Substitutions in a minibinder against a DUF4277 domain-containing protein

The target is a DUF4277 domain-containing protein from Actinomycetota.

Target sequence: MVKTRVMYGPPSVEKALGSLPMIADFCGRLGIAGVVDGLWPIREVARVSHGQVVEALIANRLTSPASVVRLENWARCWAVPEVLGIEPDALNDYRVGRLLLVLIRWSRVIRRS

Starting binder: PREIRFEFGSSEAALRAGYRLRRYARRKGIPADFLLKLREGRPPSYLVKVPADPEFYRLYDRLERKYRKYIESVERD

This is the structural model for those sequences.
């Protein structure tokens, strides 16, 4: 539940946390973002790297396996900025689509070799 | 809409007590959630939410006593 108004005190917001801290620690120990970013470096104007999007996708699938919620919407309801350092609007469908196109292109190269 | 909320005021308290309280409840089959509470102008706090089911009140009282040192507050709906 998100609560954004309090009559005489500062507003508070509640976000799902669950296993996000452990998942983030695991991804960091494996160096997942570093590997992805080494394979597919991103142009300097991007707000988030391909590696950050991959980590968000992993966290999304591990915390919400039955959900079909868009990644951006999930990142607004869960403590994603606080744990992963990724703002929800950086995980819009266009940005996620760019990653998926990179992965599809790469999979075609692998299959041919 | 009835729940009991165990609030932990720091990440240290959450890791030492909140996470264990949640894990214990889930091992007993209680659907326990772990949440981050963001307060404007204040450090974040952490919540473990459990259903306000009278069948488990004695367990909740025991867990509250066990982790009292780390719990900032307990709210009952």
């Amino acid at each position: 539940m998100v609560k954004t108004r309090v009559m005489y005190g500062p507003p508070s917001v509640e976000k799902a946390l669950g296993s996000l801290p452990m998942i983030a620690d695991f991804c960091g120990r494996l160096g997942i973002a570093g590997v992805v970013d080494g394979l597919w470096p991103i142009r300097e104007v991007a707000r988030v790297s391909h590696g950050q999007v991959v980590e968000a996708l992993i966290a999304n699938r591990l915390t919400s396996p039955a959900s079909v919620v868009r990644l951006e919407n999930w990142a607004r309801c869960w403590a994603v900025p606080e744990v992963l350092g990724i703002e929800p609007d950086a995980l819009n469908d266009y940005r996620v689509g760019r990653l998926l196109l990179v992965l599809i292109r790469w999979s075609r190269v692998i299959r041919r070799s | 809409p009835r729940e009991i909320r165990f609030e932990f005021g720091s990440s240290e308290a959450a890791l030492r007590a909140g996470y264990r309280l949640r894990r214990y409840a889930r091992r007993k089959g209680i659907p326990a959630d772990f949440l981050l509470k963001l307060r404007e102008g204040r450090p974040p706090s952490y919540l473990v939410k459990v259903p306000a089911d009278p069948e488990f009140y004695r367990l909740y009282d025991r867990l509250e006593r066990k982790y009292r040192k780390y719990i900032e507050s307990v709210e009952r709906d």

All structures and outcomes here are computed predictions about the binding interface, not measurements.

1. What happens to binding when the starting binder, our first template, carries Arg5 to Tyr and Leu36 to His? It probably deteriorates sharply, so the template stays. In the template, Arg5 forms a salt bridge with target Glu14, while Leu36, on the binder's second strand, pairs backbones with target Lys15 and rests against target Ala79 and Glu82. The variant cannot be placed reliably, so the lost charge and the more polar side chain at 36 are only possible causes.

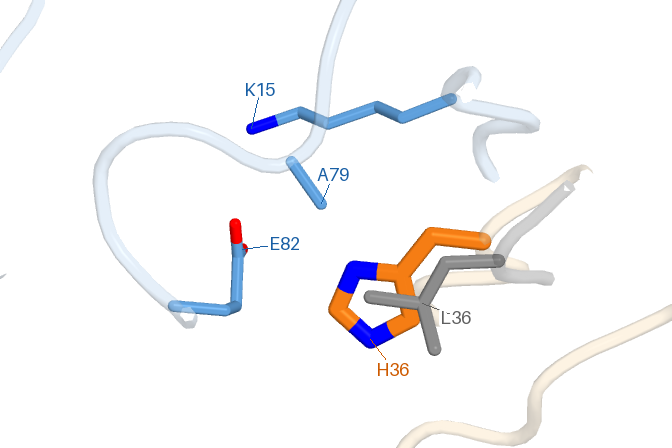
Leu36 to His is shown beside target Lys15, Ala79 and Glu82, with the old side chain gray, the new one orange and target residues blue. Only one of the repeated predictions is pictured each time, with dashes for its possible hydrogen bonds; the text goes by what most predictions agree on, which may be fewer bonds.

2. What do Leu35 to Gln, Leu36 to Ile, Lys37 to Leu and Leu38 to Phe do to affinity? They are predicted to reduce it, and are dropped. The binder docks differently: Ile36 makes the backbone hydrogen bonds to target Leu17 and Gly18 that binder Phe34 makes in the template, and position 38 pairs with target Lys15 instead of Val13. Position 37 leaves target Ser12, and Gln35 finds no lasting partner. The strand appears to slip by two residues into a less favorable alignment.

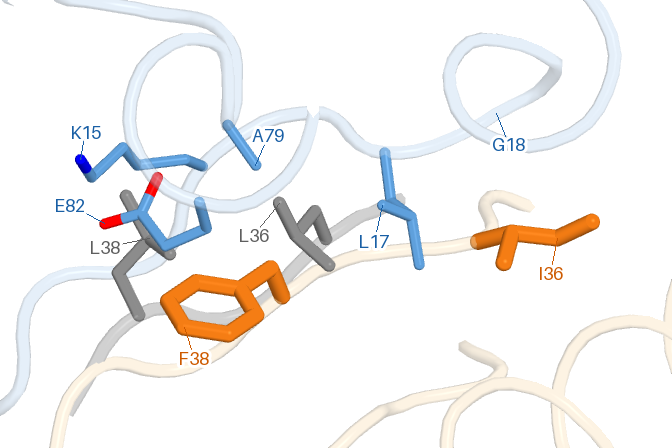
Leu38 to Phe and Leu36 to Ile appear near target Lys15, Leu17, Gly18, Ala79 and Glu82, with the old binder overlaid on the new pose.

3. Would swapping the template for the Leu35 to Thr and Leu36 to Asn variant improve our hit? No, it is a large predicted setback and is not kept. Leu35 only grazes the target, whereas Leu36 lies against target Ala79 and Glu82. Putting a short, polar side chain at 36 is therefore the likelier culprit, though no dependable complex emerges to show it.

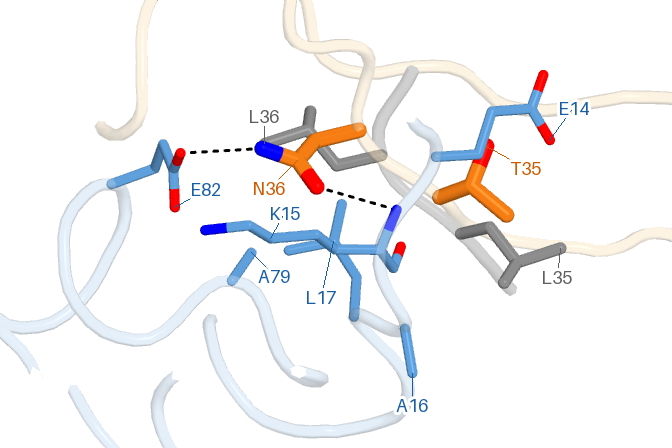
Leu36 to Asn and Leu35 to Thr are shown with target Glu14 through Leu17, Ala79 and Glu82.

4. How should a variant with Leu35 to Asn, Arg39 to Gln, Val74 to Ile and Arg76 to Gln rank against the template? Above it in predicted binding, so it becomes the template. Leu35 and Arg39 hardly reach the target, but Asn35 hydrogen bonds to target Glu14 and contacts Lys15, while Gln39 hydrogen bonds to the backbone of target Pro10 and contacts Ser12. Amides plausibly suit these polar partners. Positions 74 and 76 make no stable contact before or after, although this round isolates none of the substitutions.

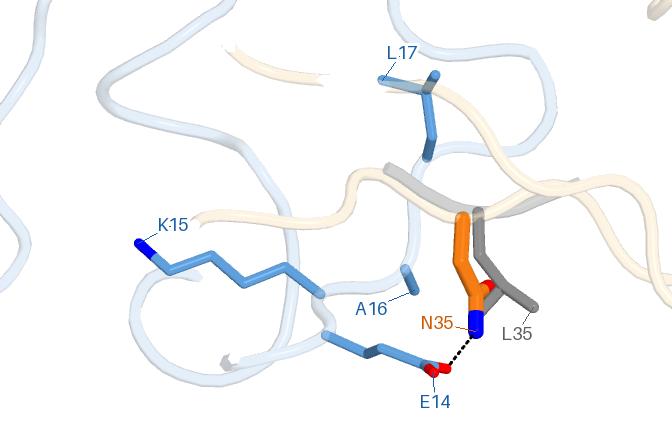
Leu35 to Asn is shown with target Glu14, Lys15, Ala16 and Leu17.

5. What happens to binding when the binder carries Arg22 to Trp and Leu36 to Met? It probably improves, and both join the template. On the first helix, Trp22 settles against target Gly18 and Ser19, which arginine only brushes; such small residues may leave room for a broad ring. Met36 keeps leucine's contacts and also reaches target Leu17, while binder Leu15 gains contact with target Pro21. The extra packing may explain the gain.

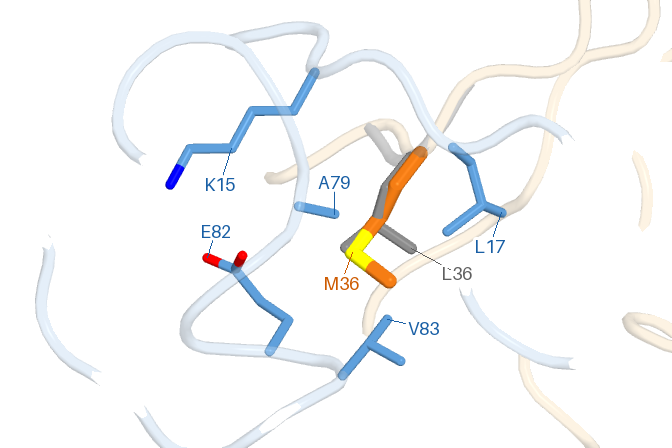
Leu36 to Met is shown with target Lys15, Leu17, Ala79, Glu82 and Val83.

6. What do Arg16 to Gln, Phe34 to Thr, Gln39 to Tyr and Glu40 to Ser do to affinity? They greatly reduce the computed affinity, so the template stands. Thr34 lacks the backbone bonds and packing that Phe34 makes with target Leu17 and Gly18, and position 16 loses a faint contact with target Met22. The binder shifts, with Tyr39 hydrogen bonding to target Glu14 and Ser40 pairing with target Val13. These new loop bonds apparently cannot replace the lost grip around target Leu17.

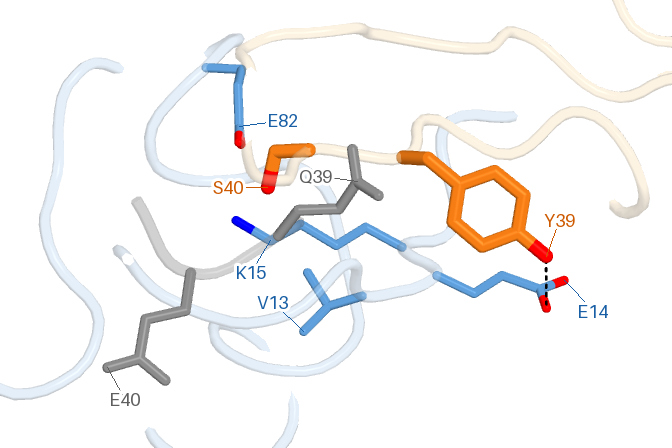
Gln39 to Tyr and Glu40 to Ser appear near target Val13, Glu14, Lys15 and Glu82, with the old binder overlaid on the new pose.

7. Would adopting Tyr19 to Lys and Arg42 to Asn improve our hit? No, a severe setback is predicted, and neither is adopted. Tyr19 lies against target Ser19 and Met22; Lys19 contacts target Pro21 and Met22 and forms a salt bridge with target Asp25. Position 42 loses its marginal contact with target Pro10. As the binder shifts, its Arg5 parts from target Glu14 and its Phe34 stops packing against target Leu17, losses that may outweigh the new charge pair.

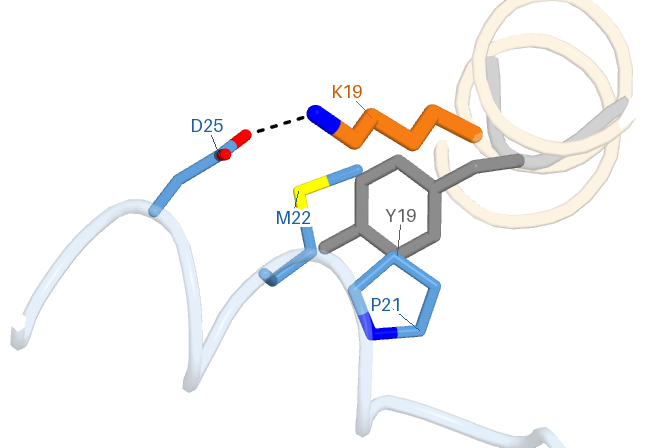
Tyr19 to Lys appears near target Pro21, Met22 and Asp25, with the old binder overlaid on the new pose.

8. Where does the Tyr46 to Gln and Lys49 to Ala variant rank? Far below the template in modelled binding, so it is set aside. Both positions, on the third strand, lose their partners: target Leu17 for Tyr46, and target Glu14 for the Lys49 salt bridge. Binder Arg5 also loses its bridge, binder Phe34 stops packing against target Leu17, and binder Glu3 ends up near target Glu14. An uncovered leucine and repulsion between acids could both contribute.

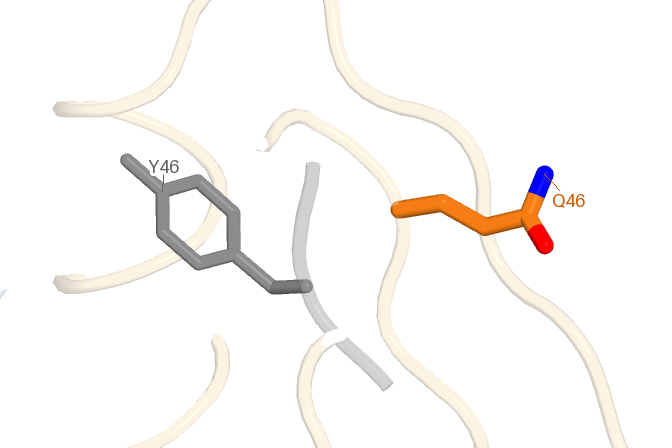
Tyr46 to Gln is shown with the old binder overlaid on the new pose and no target residue near enough to draw.

9. What happens to binding with Asn35 to Leu and Met36 to Leu, which restore the starting residues? It probably stays level, and the template keeps Asn35 and Met36. Leu35 gives up the hydrogen bond to target Glu14 but lies against target Lys15 and Ala16, while Leu36 loses only the contact with target Leu17. This suggests that the gains in rounds 4 and 5 owe more to their other substitutions, perhaps Gln39 and Trp22.

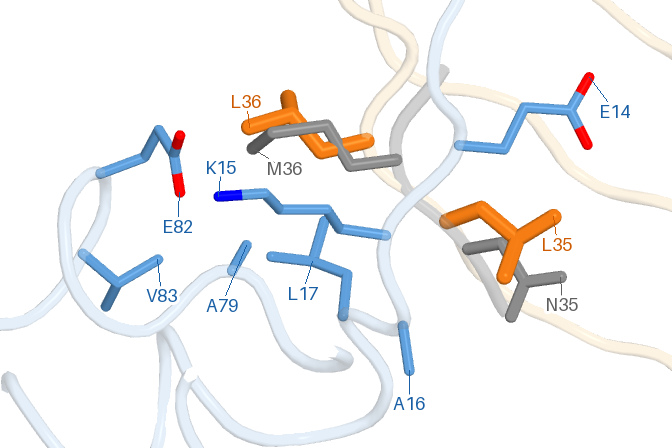
Met36 to Leu and Asn35 to Leu are shown with target Glu14 through Leu17, Ala79, Glu82 and Val83.

10. What do Arg5 to Trp, Asn35 to Leu, Met36 to Leu and Lys49 to Arg do to affinity? They are expected to reduce it steeply, and are discarded. Trp5 only skims target Glu14 and Arg49 holds no contact, so both salt bridges disappear and the binder shifts. Since the two leucines are tolerated in round 9, leaving that acid without its positive partners is the likelier cause.

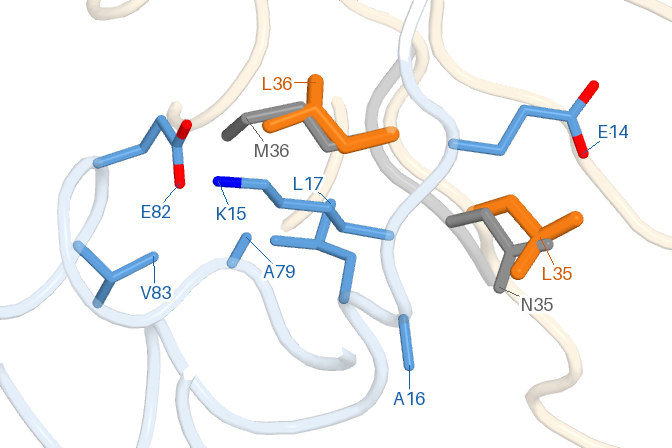
Met36 to Leu and Asn35 to Leu appear beside target Glu14 through Leu17, Ala79, Glu82 and Val83.

11. Would a variant with Leu15 to Ile, Phe34 to Tyr, Met36 to Leu and Gln39 to Ser improve our hit? No, it is a major predicted setback, and the template remains. The binder sits differently, with Leu36 taking over the backbone bonds to target Leu17 and Gly18, and Tyr34 merely brushing target Ala16. Ser39 moves to target Glu14, and Ile15 reaches target Glu82 and Val83 as well as Pro21. As in round 2, the strand seems to slip, possibly because the added hydroxyl suits phenylalanine's nonpolar site poorly.

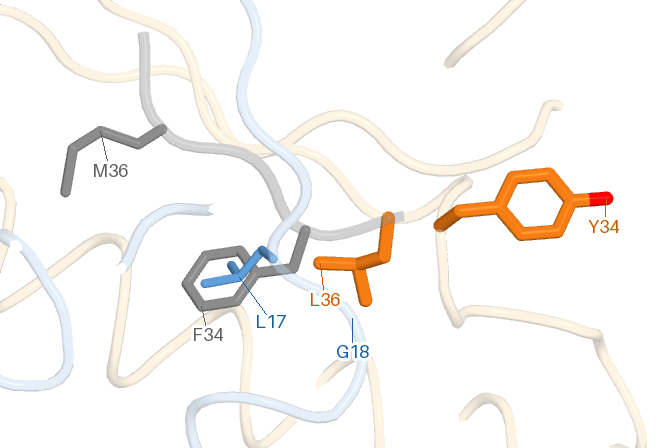
Met36 to Leu and Phe34 to Tyr appear near target Leu17 and Gly18, with the old binder overlaid on the new pose.

12. How should a variant with Arg16 to Asn, Leu38 to Thr, Gln39 to Asn and Leu47 to Arg be ranked? Far below the template in predicted binding, so it goes no further. Thr38 still pairs with target Val13 but lacks leucine's packing against target Lys15 and Glu82. Asn39 keeps target Ser12 but misses Pro10, and Asn16 has no stable contact. Arg47 adds a salt bridge to target Glu14 while binder Arg5 loses its own, so the variant seems to trade one bridge for another while shedding packing.

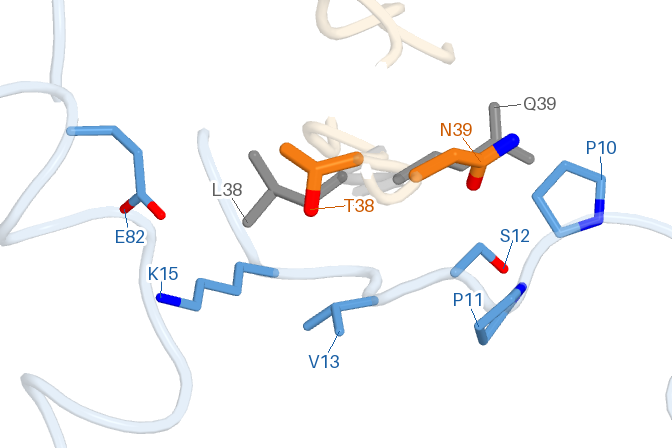
Leu38 to Thr and Gln39 to Asn are shown with target Pro10 through Val13, Lys15 and Glu82.

13. What happens to binding when the binder carries Tyr19 to His and Lys49 to Arg? It probably stays about the same, and the template is unchanged. His19 keeps a ring against target Met22 and hydrogen bonds to target Ser19. Arg49 loses the salt bridge to target Glu14, suggesting that this bridge is dispensable while binder Arg5 holds its own, unless His19 is compensating.

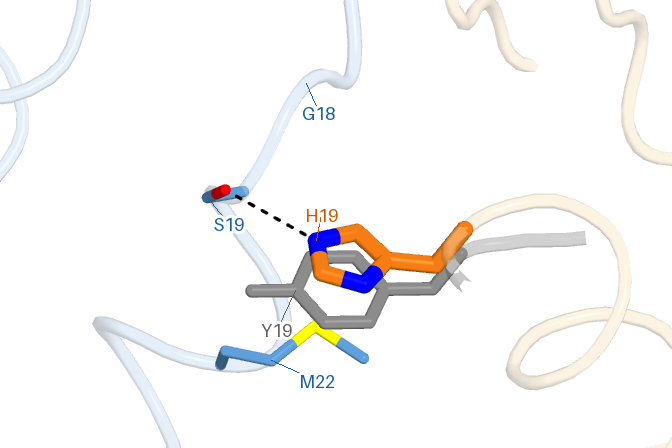
Tyr19 to His is shown with target Gly18, Ser19 and Met22.

14. What do Trp22 to Gln and Leu38 to Trp do to affinity? They reduce the modelled affinity a great deal, and neither is retained. Gln22 loses the ring's contact with target Gly18 and Ser19. Trp38 keeps the backbone bond to target Val13 but no longer nestles against target Lys15 and Glu82. Smaller threonine loses the same packing, so shape may matter at 38, though either substitution could account for the drop.

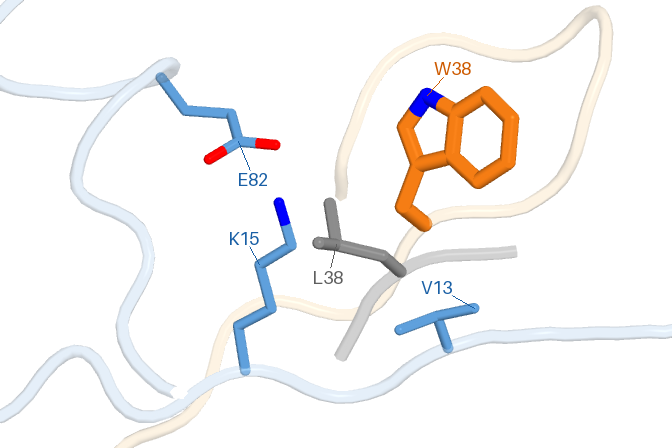
Leu38 to Trp is shown with target Val13, Lys15 and Glu82.

15. Would taking on Leu15 to Ala, Asn35 to Val, Gln39 to Arg and Leu47 to Ile improve our hit? No, a setback is expected, so the template holds. Ala15 falls short of target Pro21, Val35 cannot make asparagine's hydrogen bond to target Glu14, and Ile47 scarcely meets that acid. Position 39 loses target Pro10, and binder Lys37 loses target Ser12. Several small losses probably add up.

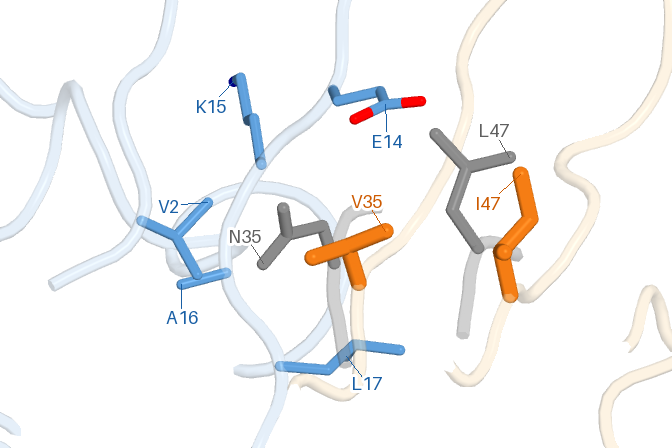
Asn35 to Val and Leu47 to Ile are shown with target Val2 and Glu14 through Leu17.

16. How should the Trp22 to Gln and Met36 to His variant rank against the template? Far below it in computed binding, and it is not carried forward. No reliable docking is found, so there are no new contacts to explain the result. Polar residues replace both the ring over target Gly18 and Ser19 and the nonpolar chain against target Leu17, Ala79 and Glu82. Gln22 and His36 each also appear in an earlier variant that fares poorly, but never alone.

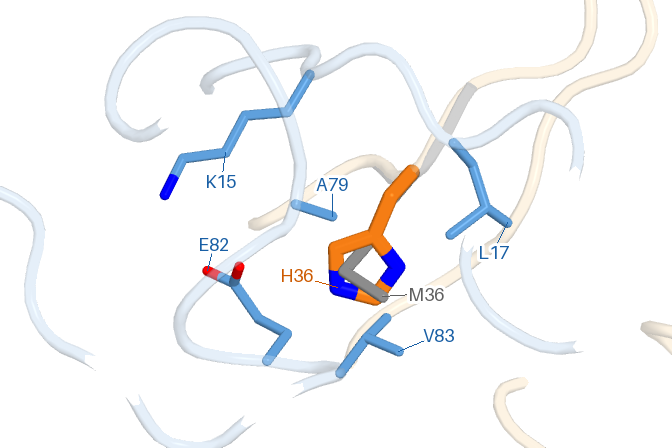
Met36 to His is shown with target Lys15, Leu17, Ala79, Glu82 and Val83.

The best design overall is the template from round 5, which carries Arg22 to Trp, Leu35 to Asn, Leu36 to Met, Arg39 to Gln, Val74 to Ile and Arg76 to Gln. It is predicted to bind far better than the starting design, with a confidently modelled interface.

Final binder: PREIRFEFGSSEAALRAGYRLWRYARRKGIPADFNMKLQEGRPPSYLVKVPADPEFYRLYDRLERKYRKYIESIEQD

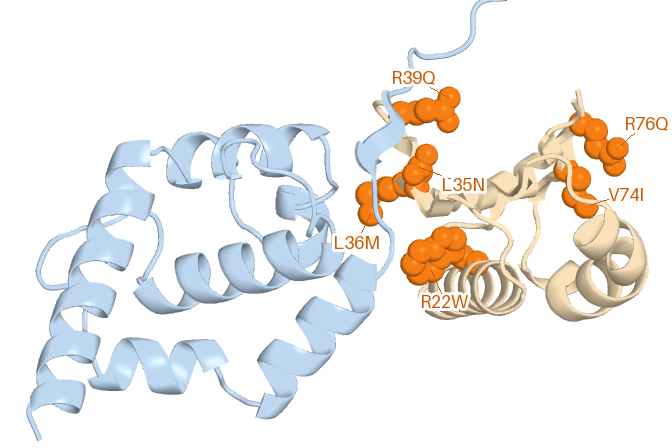
The whole final complex shows the target in pale blue and the binder in pale orange, with side chains that differ from the start as orange spheres.

What does this target want from a binder? The predictions favor a strand whose positions 34, 36 and 38 pair backbones with target Leu17 and Gly18, Lys15, and Val13, respectively. They prefer nonpolar side chains there: Phe at 34, Met or Leu at 36, and Leu at 38. Around that strand, they favor binder Arg5 opposite target Glu14, Tyr46 against target Leu17, and Gln39 by target Pro10 and Ser12. On the binder's helix, they favor Trp22 over target Gly18 and Ser19, Leu15 against target Pro21, and a Tyr or His ring at 19. Binder position 35 appears to accept Asn or Leu.

Because the substitutions come in groups, these preferences are inferences. The predictions argue against polar residues at 36, much smaller or larger ones at 38, changes that slide the strand out of alignment, and new polar contacts that come at the cost of packing on target Leu17 or of binder Arg5's salt bridge.